# A nanobody against a Curtobacterium GIY-YIG nuclease family protein

The target is a GIY-YIG nuclease family protein from an unclassified Curtobacterium, possibly a single domain of it. All structures and outcomes here are computational predictions, and real binding may differ.

Target: MPLSSDERKTYRVYALVDPTNGVPYYVGQTANTLANRRQDHVRKSGNTRKGTWVRGLLSNHLEPQIVLLEELTGHRRDAYEREAYWIRKLRDEGQPLLN

Starting nanobody: QVQLQESGGGLVQAGGSLRLSCAASGSVSGIYTMTWYRQAPGKQREWVATMFDGDVTAYASSVEGRFTLSRDNAKNTVYLQMNSLKPEDTAVYYCNLSQGSKKYWGQGTQVTVSS

Predicted complex (target, then binder):
């Protein structure tokens, strides 16, 4: 049986923001709390451009700040659709997203 | 061209409140982001708060819970309500308007919080 409306979850579309200038560099989505998701980014930055940016912050004794963009209840695909919307919207505003 | 004018600064006792305004005039149209920064003497400018298009807000951790952004679109004005002010909030507060690659700065307004 495919996942149904009975398995709806609360998803949070969020931005990671540079604490020195308030500029969003990354948009994501999660079913977890924003605090836990931010910690995941700090602990597991990876070899992506976002990961390099996070490590740069850490080397200066800073951490990315996480900001809620939208909260929704639905399926994972709904969260992906809203994530894509926010990526496009912020890029159209001129924000330098690393996604 | 866009011109920004900050207002609402002043001297206030710790625990007090002020509301800053950043009014944009000139060729202001379309989507833009307004950001507040502050700079105390001898310190680097630090981010305070950002109003993205669509009334999405972000706050520096040092001010979250005490400062609140709001906007009056008819006046192209963003407000920063500052409550529970502390001496460490003392600074010149600047607003910035960012639209694509264009950035505009105001002249700043002094906020002084005495203990």

Numbering is sequential along each chain and follows no antibody scheme. In the starting design, framework residues Y37 and W47 sit against the target loop around N21. In CDR2, F52 rests on target P24, V56 on L69 and W86, and A58 on V67, while the Y59 backbone hydrogen-bonds to Q65. Binder D53 forms a salt bridge with K89 on a target helix, close to the like charge of E93. In CDR1, I31 contacts target E93 and T33 hydrogen-bonds to Q95.

## CDR2 and its neighbours

Variant 1, F52->G/A58->M/Y59->R, is predicted to bind far worse than the starting design. No reliable pose emerges. Glycine removes the ring that covers target P24, and methionine may crowd V67, but their effects cannot be separated.

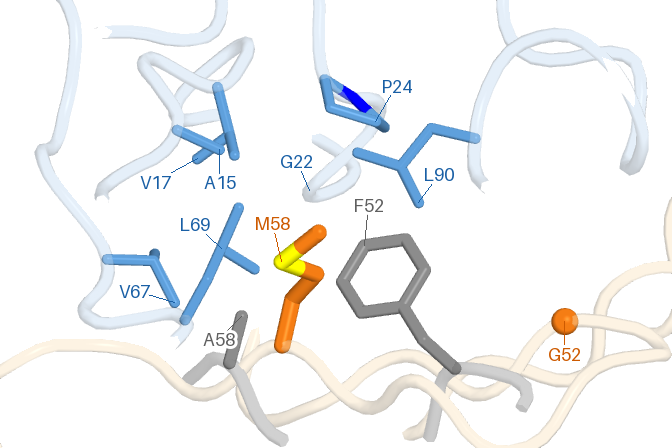
A58->M and F52->G near target P24 and V67, with old side chains gray, new ones orange and target residues blue. Dashes in these pictures mark polar contacts in a single prediction; the text goes by what most predictions agree on, which may be fewer bonds.

With D53->E/A58->S/Y59->N, predicted affinity is lower, and the placement is again uncertain. Glutamate keeps a negative charge near target E93, while serine brings a polar group to hydrophobic V67. Either could be costly.

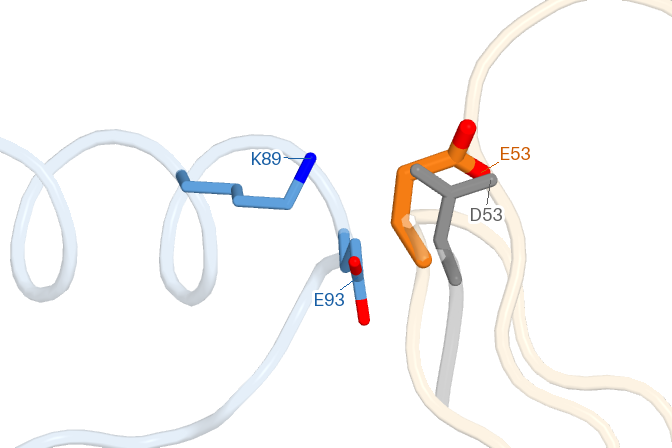
D53->E beside target K89 and E93.

For T33->Y/Y59->F, the modelled interaction gets much weaker, with no dependable pose. Tyrosine may be too large for the spot where threonine hydrogen-bonds to target Q95, though the change at 59 could also contribute.

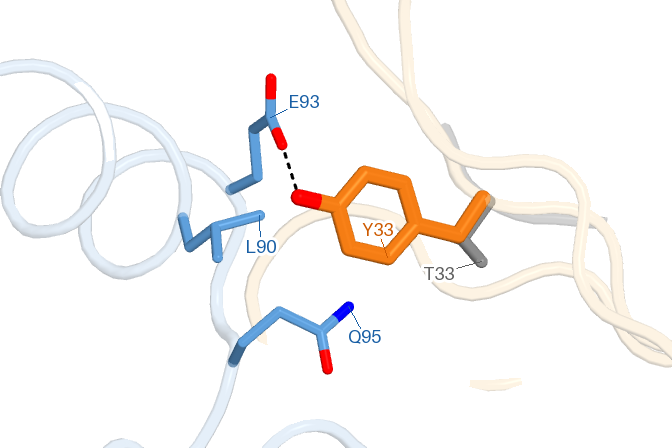
T33->Y with target L90, E93 and Q95.

I31->D leaves predicted affinity about the same and is not kept. Aspartate contacts target E93 as isoleucine does, now with its charge near acidic D92 and E93. The position appears tolerant.

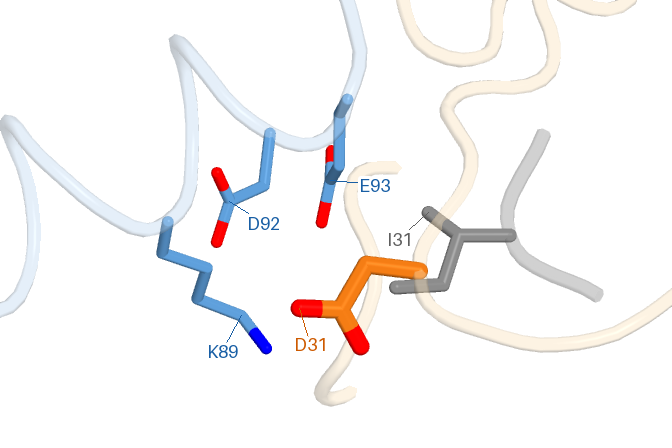
I31->D near target K89, D92 and E93.

F52->Q/Y59->R/G100->R is predicted to bind much worse, and the model cannot place it with confidence. The ring on target P24 is gone, and a long arginine replaces a CDR3 glycine that only grazes E93 and G94. Lost packing and crowding are both plausible causes.

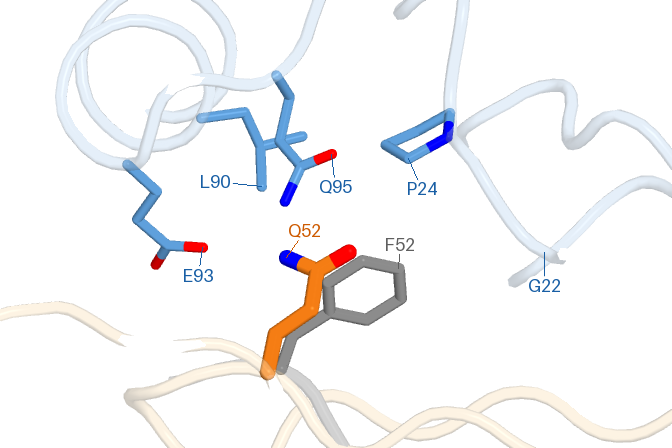
F52->Q, laid onto the earlier design's pose, near target P24 and L90.

## The target helix and the loop at P24

Predicted affinity is higher with I31->D/D53->T, which becomes the current lead. T53 lies against target W86, K89 and E93, and hydrogen-bonds to E93 where aspartate had faced a like charge. D31 takes over the salt bridge with K89. In CDR3, S98 and G100 gain hydrogen bonds to the backbones of target E93 and D92, respectively. Since I31->D alone was neutral, relief of repulsion at 53 probably drives the gain, although the two may cooperate.

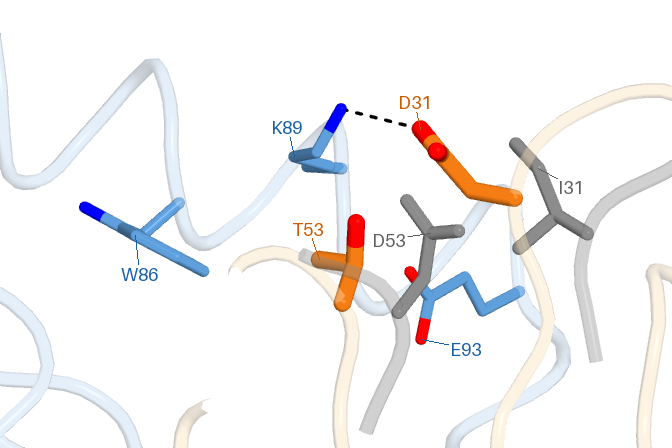
D53->T and I31->D against target W86, K89 and E93.

F52->W/S98->N weakens the modelled interaction. Tryptophan keeps phenylalanine's contacts with target P24 and L90 and also reaches V17, V67 and L69. However, N98 loses the hydrogen bond to the E93 backbone, binder W47 leaves V17, and T53 leaves W86. The larger ring may gain contacts at its neighbours' expense.

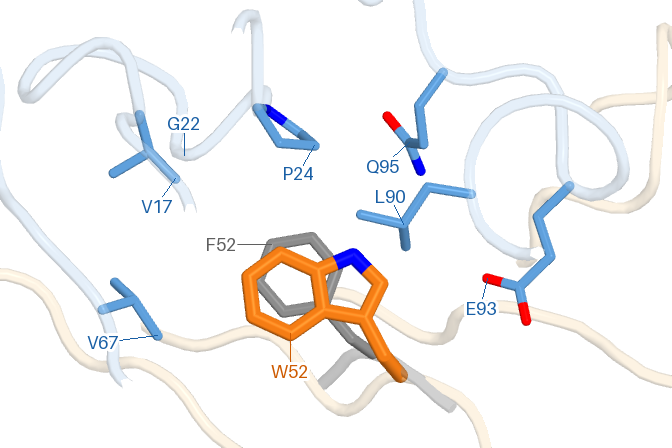
F52->W among target V17, P24, V67 and L90.

D31->S makes no appreciable difference to predicted affinity, so D31 stays. Serine gives up the salt bridge with target K89 but replaces repulsion from E93 with a hydrogen bond, apparently an even trade.

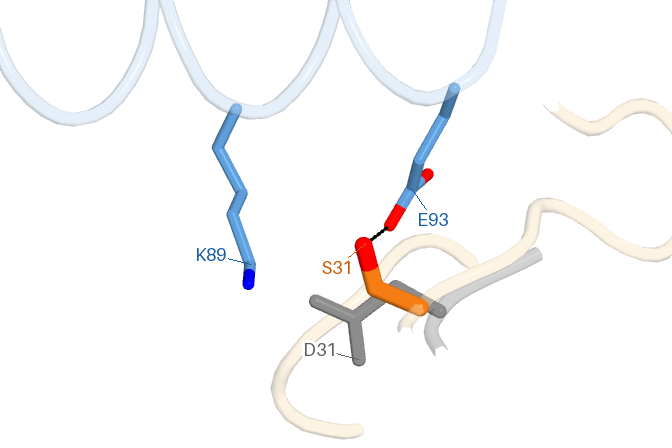
D31->S beside target K89 and E93.

The T50->Q variant is predicted to bind worse. Threonine brushes target G22, and glutamine adds only glancing contact with N21 and P24. Binder W47 loses V17, and the hydrogen bonds from S98 and G100 disappear, suggesting that the longer side chain shifts the whole binder.

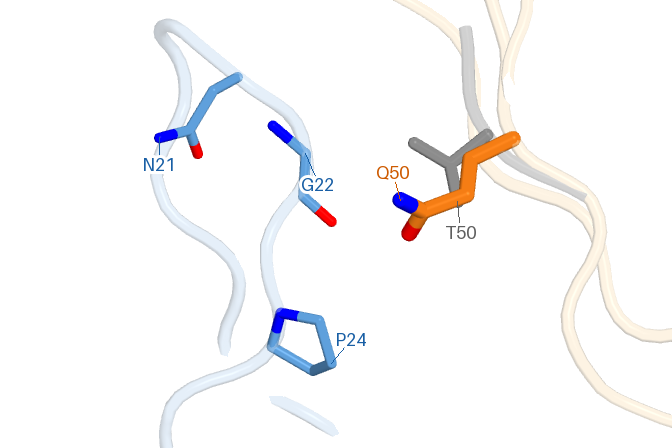
T50->Q facing target N21, G22 and P24.

D31->Y/Y59->T lowers predicted affinity. Y31 contacts target E93 but has neither aspartate's salt bridge nor serine's hydrogen bond. T59 keeps the bond to Q65, which needs only its backbone. Elsewhere, W47 loses target V17, T53 loses W86, and G100 loses its bond to D92.

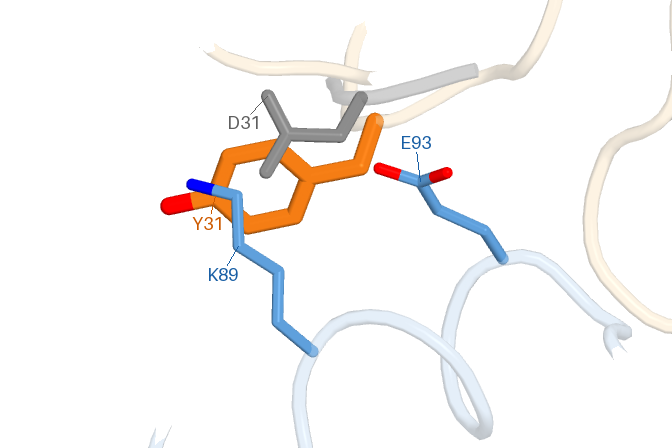
D31->Y next to target K89 and E93.

## CDR3 and the loop at G94

With Y32->W/Y59->R/S98->G, the modelled interaction gets weaker. W32 loses tyrosine's faint contact with target E93, and G98 loses serine's hydrogen bond to its backbone. The T53 contact with W86 and the G100 bond to D92 also go. R59 still bonds to Q65, so arginine there does not by itself prevent docking.

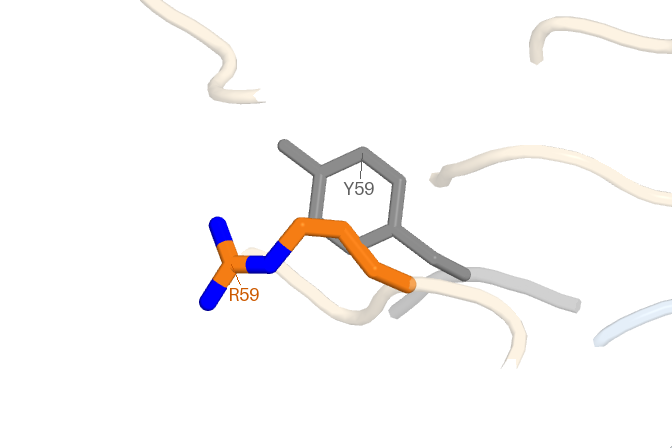
Y59->R, with no target residue close enough to be drawn.

D31->N/S98->Y is predicted to bind worse. Neutral N31 loses the salt bridge with target K89 and hardly reaches E93. Y98 moves the hydrogen bond from the E93 backbone to that of G94 and rests on G94 and Q95. T53 and G100 again lose W86 and D92, which may outweigh the new contacts.

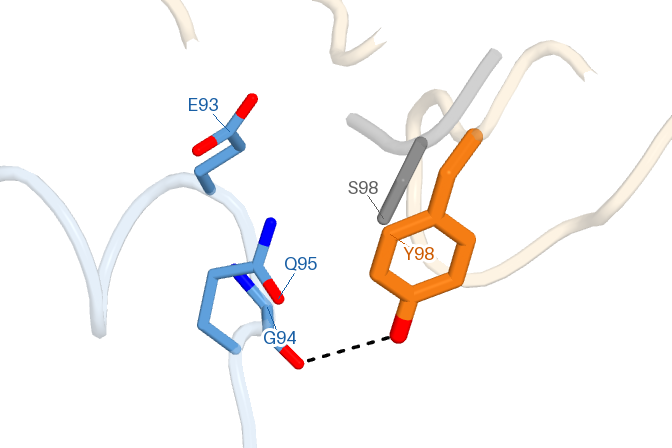
S98->Y alongside target E93, G94 and Q95.

T33->S/F52->Y/S98->R strengthens the modelled interaction and becomes the current lead. Y52 stays on target P24, gives up L90 and adds a hydrogen bond to the G22 backbone, a good use of its hydroxyl. S33 keeps the bond to Q95 and bonds to E93 through its backbone. R98 lies on G94 and bonds to that residue's backbone instead of E93's; its positive charge may also suit this acidic region. In the framework, W47 trades target V17 for T20, and Y37 loses its bond to N21. No single substitution can be credited.

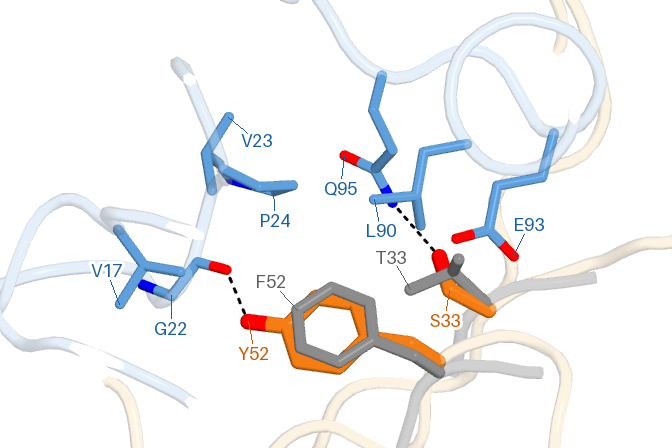
F52->Y and T33->S near target G22, P24, E93 and Q95.

## Contacts across the three CDRs

Predicted affinity is far lower for Y52->T/R98->G, which finds no trustworthy pose. Threonine is probably too short to cover target P24 and reach G22, and glycine has no side chain to lay against G94.

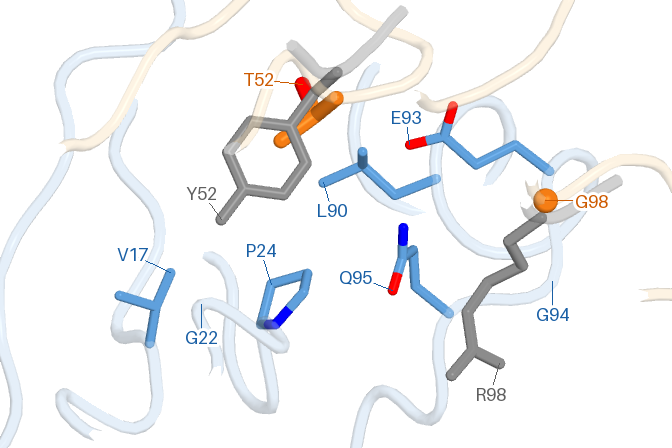
Y52->T and R98->G, laid onto the earlier design's pose, near target G22, P24 and G94.

V56->Y/G100->S makes the modelled interaction much weaker. Y56 keeps valine's contacts with target L69 and W86 and adds a hydrogen bond to the L69 backbone. S100 loses the backbone bond that glycine makes in the current lead, now to E93. Glycine's flexibility may matter, or tyrosine may fit poorly; the contacts do not fully explain so large a drop.

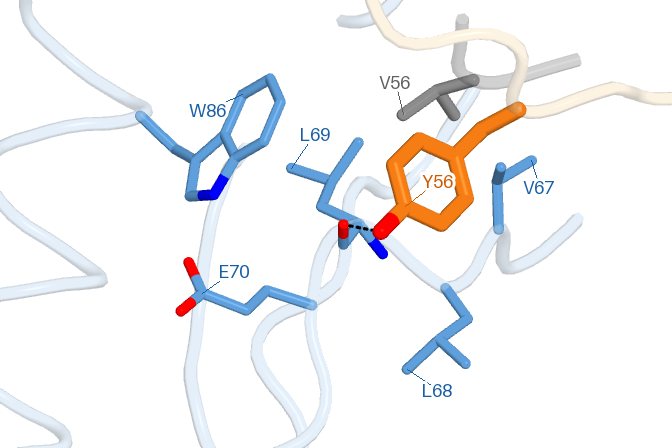
V56->Y near target L69 and W86.

Y52->T/T53->I/R98->Y is predicted to bind far worse, with no settled placement. Position 52 again loses its ring, 53 becomes bulkier and nonpolar beside target K89 and E93, and 98 loses its charge. Every variant without an aromatic residue at 52 has lost its pose, though each carries other substitutions.

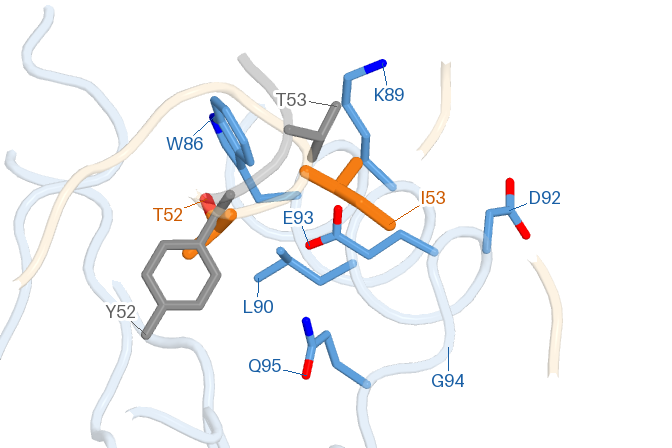
Y52->T and T53->I, laid onto the earlier design's pose, near target K89, L90 and E93.

Y32->H gives higher predicted affinity and is kept. Histidine, like tyrosine, only skims target E93. Binder D31 now sits near the like charge of D92, and S33 loses its backbone bond to E93. These contacts do not explain the gain.

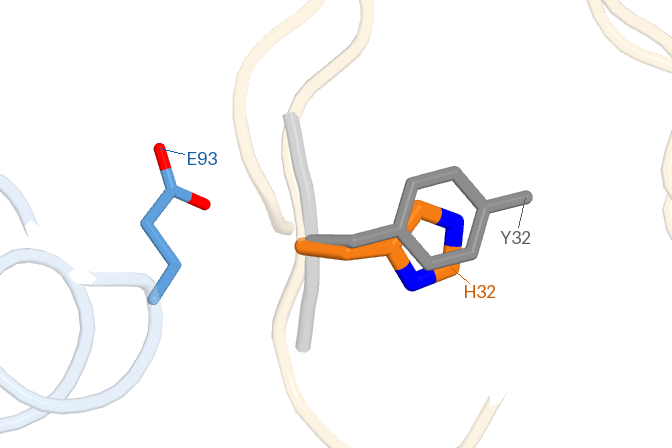
Y32->H beside target E93.

## What the target wants from a binder

The best design carries I31->D/Y32->H/T33->S/F52->Y/D53->T/S98->R. It is predicted to bind far better than the starting design, with a confidently modelled interface.

Final nanobody: QVQLQESGGGLVQAGGSLRLSCAASGSVSGDHSMTWYRQAPGKQREWVATMYTGDVTAYASSVEGRFTLSRDNAKNTVYLQMNSLKPEDTAVYYCNLRQGSKKYWGQGTQVTVSS

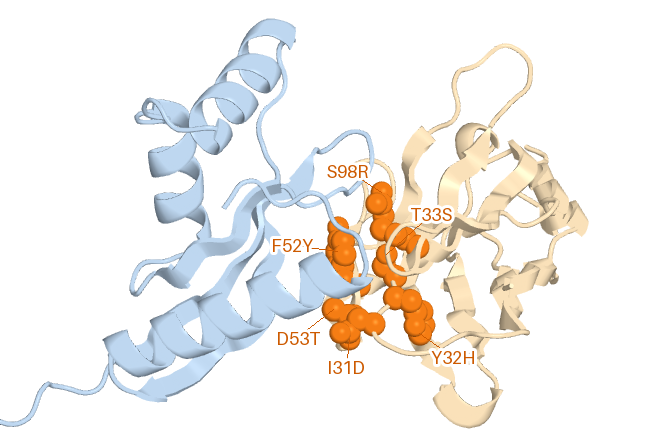
The final complex, with the target pale blue, the binder pale orange and side chains that differ from the start as orange spheres.

The predictions favor an aromatic residue at binder position 52 over target P24, with tyrosine also able to bond to the G22 backbone. Against the helix at K89 and E93, they favor a small, neutral, polar residue at 53, such as threonine. Aspartate and serine perform alike at 31, and histidine is preferred to tyrosine at 32. The best design meets the target loop at G94 and Q95 with a small hydroxyl side chain at 33 and arginine at 98, while G100 bonds to the E93 backbone.

The unchanged supports are W47 on target P19 through G22, compact hydrophobic V56 and A58 on L69, W86 and V67, and the backbone of Y59 at Q65. The predictions argue against an acid at 53 and glutamine at 50. Less certainly, because these substitutions came in groups, they disfavor removing the ring at 52, enlarging 33, 56 or 58, and replacing glycine at 100.